The target is the CBM20 domain of chloroplastic phosphoglucan, water dikinase from Arabidopsis thaliana: KKDGSGTKVRLNVRLDHQVNFGDHVAMFGSAKEIGSWKKKSPLNWSENGWVCELELDGGQVLEYKFVIVKNDGSLSWESGDNRVLKVPNSGNFSVVCHWDA

The starting nanobody, numbered sequentially along its chain, is: QVQLVESGGGLVQPGGSLRLSCVASGFTEDDLEYTLMGWFRQAPGKEREGLSLIGNRNSDYTSYSDSVKGRFTISRDNAKNTVYLQMNSLKPEDTAVYYCVATYLGLLENKRYWGQGTQVTVSS

A model of the two together, with the target as the first chain:
Amino acid sequence: KKDGSGTKVRLNVRLDHQVNFGDHVAMFGSAKEIGSWKKKSPLNWSENGWVCELELDGGQVLEYKFVIVKNDGSLSWESGDNRVLKVPNSGNFSVVCHWDA
Amino acid sequence: QVQLVESGGGLVQPGGSLRLSCVASGFTEDDLEYTLMGWFRQAPGKEREGLSLIGNRNSDYTSYSDSVKGRFTISRDNAKNTVYLQMNSLKPEDTAVYYCVATYLGLLENKRYWGQGTQVTVSS
């Protein structure tokens, strides 16, 4: 049996949202992999959504929010409170998100 | 200190081609993961126009405005910290000052860096 406290968990994030030319989606949040609330981590466009794959320590609480970096340089943040996800102790999982939902 | 330096502009006949280069310096390797690059232009008497965007150094994402799609191609050489704009089938209305732009996402508010621009003139 493996000790789960040091286990990495793979999280696949997809934001199902279209943006206008020149706009770009980024993720802002608590995990080091997305900038520890200091940097906005740009996502990649794949076929039908904005995606990133994160490798996180299991058992942590991931708090995050999406932001659109507009073509003119301004920011458009998701409304409402930050999203919160309790990362399981082990495994792989996916979340599909919708803007303002 | 971040600097963007454009080159490759000049005078060209309609239907011709030019390749613009933008060398970026002053970013750390970690900062480049948080940096989007793109090209804008501004013709006399007109507002600045976004032309193309390329994702961060780890991304294959590119996008184009309708005015240049199919004629212009943005690309990148990560080893040289250089972004290119290949401009084909140039028209007189492409005459403008072309700017390389970096948008750094490593702060709560964005920070934008602009090059000084390179003149492209399309004239018979």

All structures and outcomes here are computed, not measured.

Scoring p.Arg112Leu suggests poorer binding to the target. Arg112, in the binder's CDR3, hydrogen-bonds to the backbone of target Asn71, which a leucine side chain cannot do. That loss may be the cause, but the candidate has no reliable modelled complex.

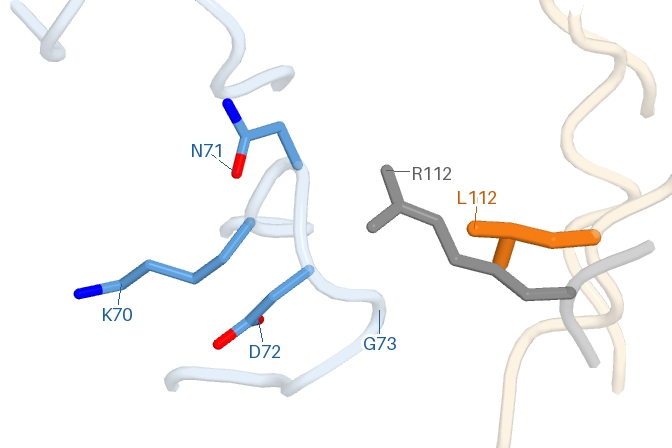
The p.Arg112Leu site beside target Lys70 to Gly73, with the old side chain gray, the new one orange and target residues blue. In every panel, a dashed line is a polar contact in that particular model; the discussion ignores those that don't recur across predictions.

Swapped into the parent sequence, p.Asp30Glu + p.Thr103Arg greatly impairs predicted binding. Binder Asp30 in CDR1 has no stable partner, and Thr103 in CDR3 only grazes target Val69. The new side chains cannot be placed with confidence, and this pair alone does not separate their effects.

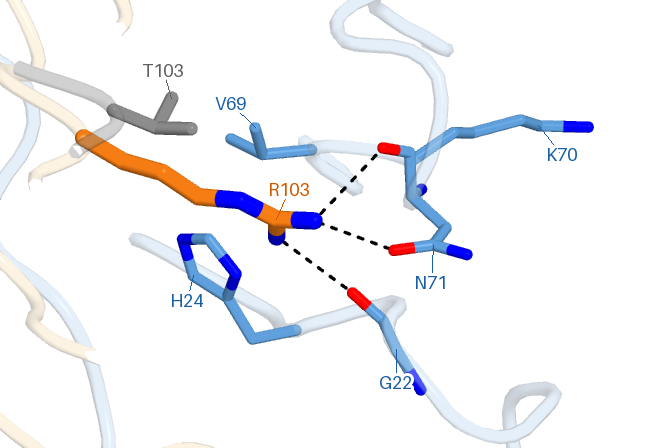
The p.Thr103Arg site with target Gly22, His24 and Val69 to Asn71.

For p.Thr103Arg alone, the prediction is much weaker binding than the parent's. Arginine is therefore enough to do harm in this background. Its long, charged side chain may not fit the loop as it stands, although the geometry is too uncertain to tell.

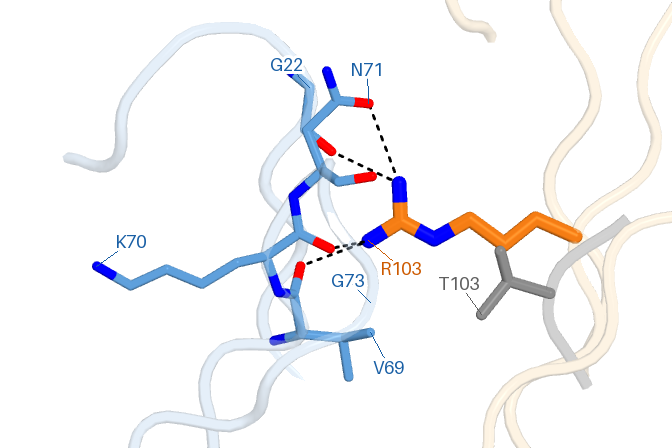
The p.Thr103Arg site with target Gly22, Val69 to Asn71 and Gly73.

Evaluating p.Asn56Pro + p.Asn110Val suggests far poorer binding, so the starting sequence remains the parent. There, CDR2 Asn56 rests against target Pro42, and CDR3 Asn110 hydrogen-bonds to the backbone of target Gly73. Both mutations remove a polar amide, but no dependable structure shows which matters.

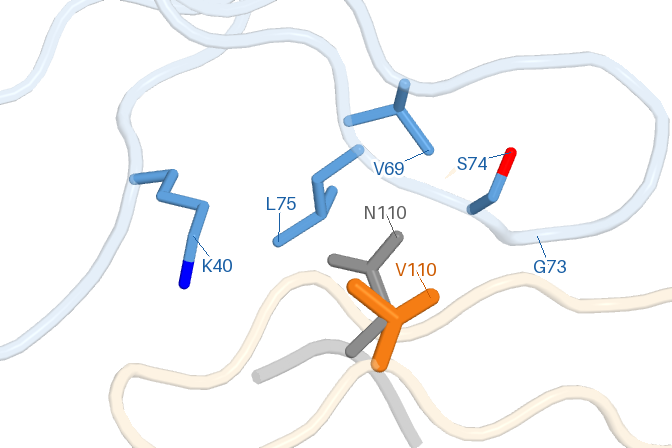
The p.Asn110Val site with target Lys40, Val69 and Gly73 to Leu75.

Introduced together, p.Thr103Arg + p.Leu107Gly + p.Asn110Val boost predicted binding, and this candidate becomes the parent sequence. Binder Arg103 now hydrogen-bonds to target Asn71 and the backbone of Gly22. Val110 trades the bond to target Gly73 for nonpolar contact with Val69. Gly107 loses the backbone hydrogen bond that leucine made to target Lys40 and only brushes Lys38 and Lys40.

Two of these CDR3 mutations appeared in losing candidates. Glycine may give the loop the room or flexibility to seat them, but it is not tested alone, so the gain belongs to the combination.

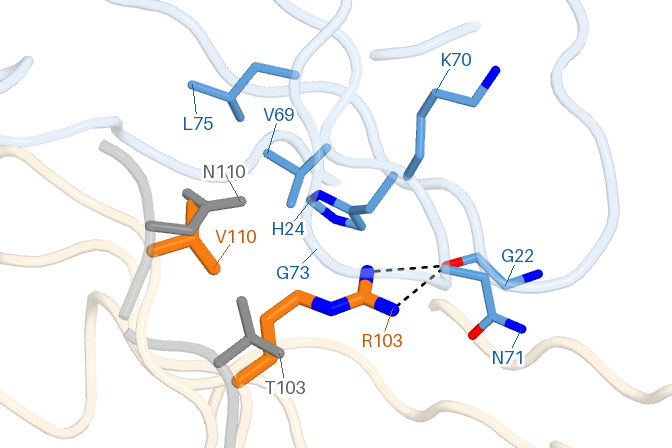
The p.Asn110Val and p.Thr103Arg sites with target residues including Gly22, Val69, Asn71 and Gly73.

With p.Tyr34Trp, modelled binding is greatly weakened relative to the new parent. Tyr34 in CDR1 lies against the target loop of Lys39, Lys40 and Ser41. The larger indole plausibly fits that surface badly, though the candidate yields no trustworthy arrangement.

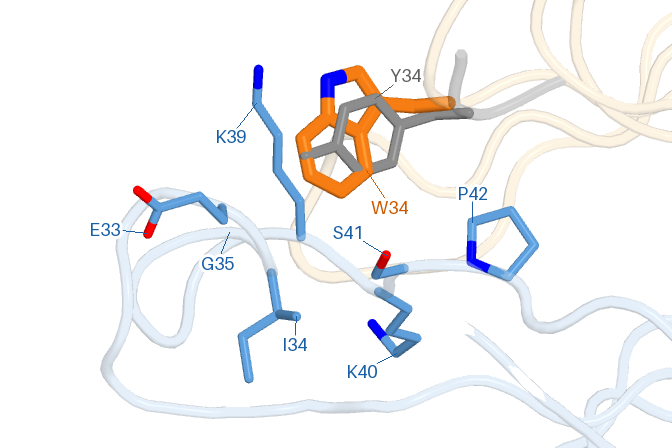
The p.Tyr34Trp site with target Glu33 to Gly35 and Lys39 to Pro42.

Scoring p.Asp60Gly points to poorer predicted binding. This CDR2 position keeps its backbone hydrogen bond to target Asn44. However, binder Ser59 loses its packing against Asn44, and Arg112 loses its bond to target Asn71. Glycine may loosen a loop that holds its neighbours in place.

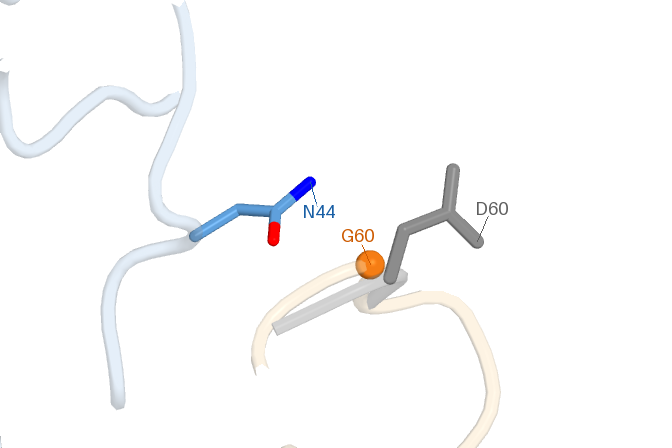
The p.Asp60Gly site beside target Asn44.

Placed in the parent sequence, p.Asn56Pro + p.Arg112Leu improves computed binding, and both are carried forward. Pro56 keeps the contact with target Pro42, while Leu112 exchanges the bond to target Asn71 for packing against Asp72. Binder Tyr34 gains contact with target Pro42, framework Phe40 meets target Asn71, and Arg103 bonds to the backbone of target Val69. Binder Leu36 and Ser59 lose packing against target Pro42 and Asn44, respectively.

Both mutations featured in earlier losses, so their value seems to depend on the remodelled CDR3 or on each other.

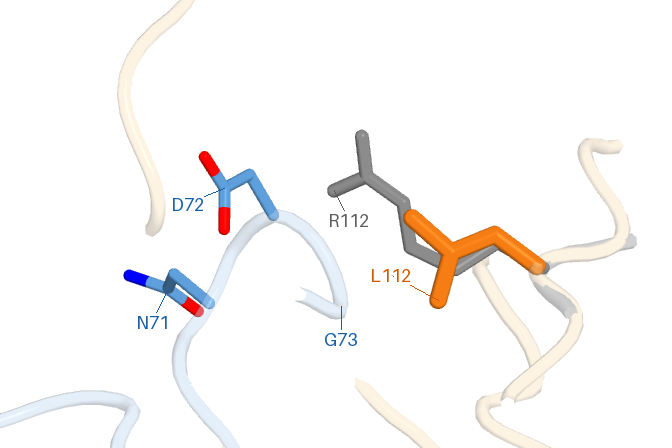
The p.Arg112Leu site with target Asn71, Asp72 and Gly73.

For p.Asp30Glu, predicted binding is essentially unchanged, and the parent is kept. The longer acid reaches target Lys39 to form a salt bridge, while binder Val110 loses contact with target Gly73. An ion pair exposed to water often contributes little, which may be the case here.

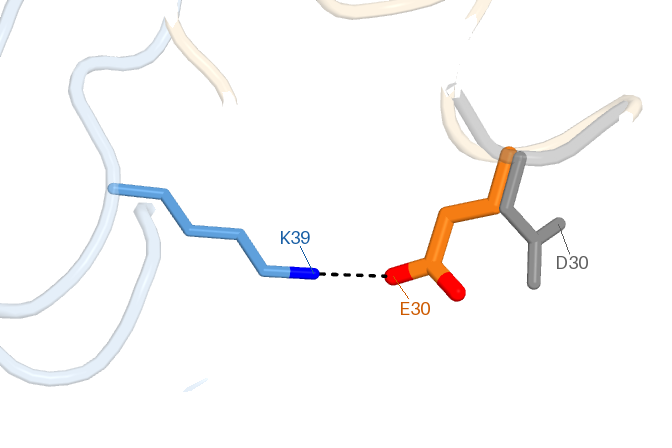
The p.Asp30Glu site beside target Lys39.

Assessing p.Glu33Thr suggests slightly better binding, and the mutation joins the parent sequence. Both the old and the new CDR1 residue merely skim target Pro42, so the contacts do not explain the small gain.

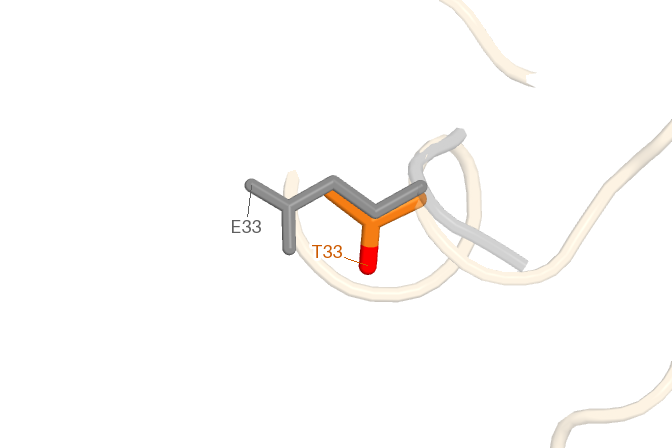
The p.Glu33Thr site, with no target residue near enough to draw.

Swapped into this parent, p.Val110Phe severely impairs predicted binding. Binder Val110 sits against target Val69 and Gly73. A phenyl ring is probably too bulky for that space, although no reliable complex is available to show a clash.

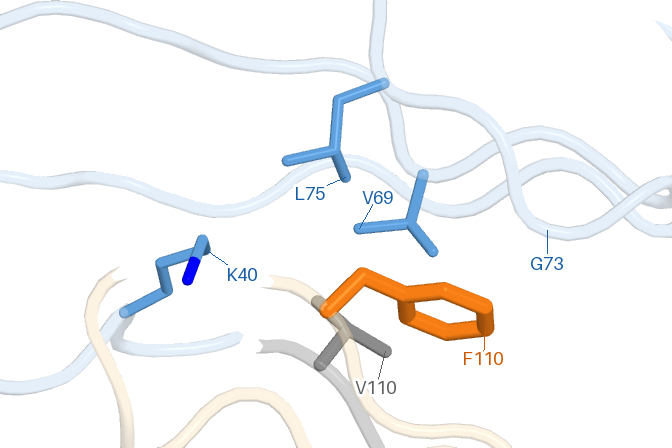
The p.Val110Phe site with target Lys40, Val69, Gly73 and Leu75.

For p.Asp30Glu + p.Thr33Ser + p.Val110Thr, the prediction is slightly weakened binding. Binder Asp30 already pairs with target Lys39 in this parent, and glutamate simply preserves the bridge. Ser33, like threonine, hardly reaches target Pro42. Thr110 retains valine's packing and adds a hydrogen bond to the backbone of target Gly73, while among other shifts binder Tyr61 loses its bond to target Asp23. Partly burying a hydroxyl may cost more than the new bond repays, but the three effects are not separated.

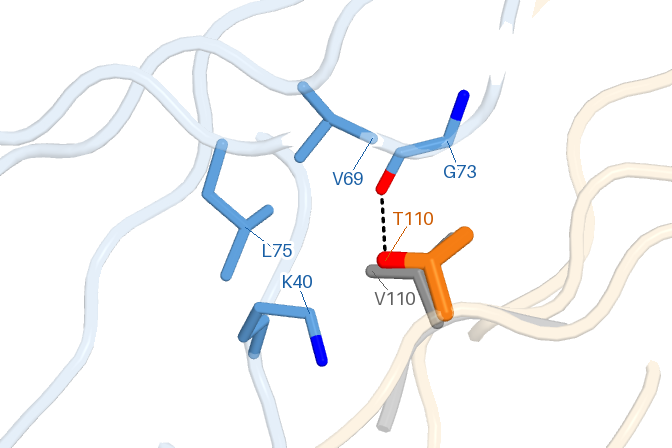
The p.Val110Thr site with target Lys40, Val69, Gly73 and Leu75.

Scoring p.Tyr61Ile predicts far poorer binding. Tyr61 in CDR2 lies against target Trp45 and Trp50, bonds to the backbone of Asp23, and uses its own backbone to bond to Asn44. Isoleucine is left with only packing against target Asn44. The tryptophan pair appears to need a broad aromatic partner, which a shorter, branched side chain cannot imitate.

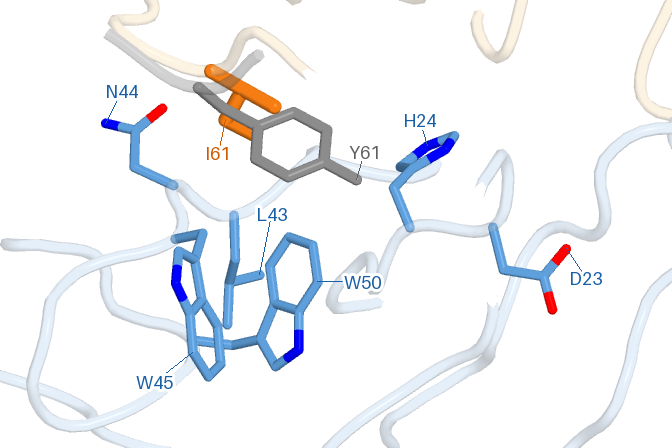
The p.Tyr61Ile site with target residues including Asp23, Asn44, Trp45 and Trp50.

Introduced into the parent sequence, p.Leu53His strengthens predicted binding and is retained. Leucine at this CDR2 position touches target Gly22, whereas histidine also meets Phe21 and hydrogen-bonds to Asn71. Binder Arg103 now packs against target Asn71 instead of bonding to it and loses its packing with Val69. Binder Val110 gains target Leu75, and Tyr61 loses its bond to target Asp23. The imidazole probably suits this mixed patch by offering both a flat face and a polar edge.

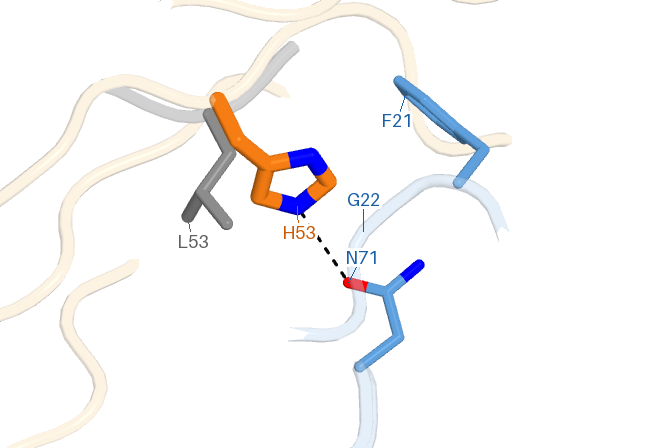
The p.Leu53His site with target Phe21, Gly22 and Asn71.

The best candidate carries p.Glu33Thr + p.Leu53His + p.Asn56Pro + p.Thr103Arg + p.Leu107Gly + p.Asn110Val + p.Arg112Leu. Its interface is modelled with confidence, and it is predicted to bind far better than the starting nanobody.

Its sequence is: QVQLVESGGGLVQPGGSLRLSCVASGFTEDDLTYTLMGWFRQAPGKEREGLSHIGPRNSDYTSYSDSVKGRFTISRDNAKNTVYLQMNSLKPEDTAVYYCVARYLGGLEVKLYWGQGTQVTVSS

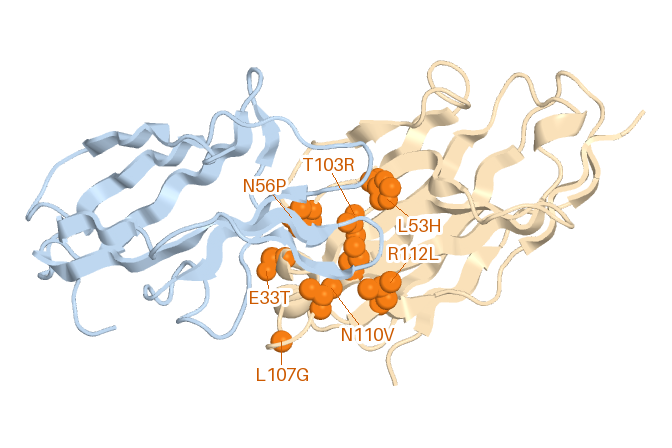
The whole final complex, with the target pale blue, the binder pale orange and side chains that differ from the start as orange spheres.

The predictions favor a binder with tyrosine at position 61, against target His24, Trp45 and Trp50, and at position 34, along target Lys39 to Pro42. Binder Leu105 and Leu108 hold target Lys40 through backbone hydrogen bonds, though neither is varied. Histidine at 53 and arginine at 103 link target Gly22 to the region around Asn71, and a compact, nonpolar valine at 110 covers target Val69, Gly73 and Leu75.

These preferences depend on context: Arg103 is favored in the company of Gly107 and Val110, and Pro56 with Leu112 once that trio is present. The predictions argue against larger rings at 34 and 110, isoleucine at 61 and glycine at 60, and they give no reason to assume that an extra salt bridge or hydrogen bond is a gain in itself.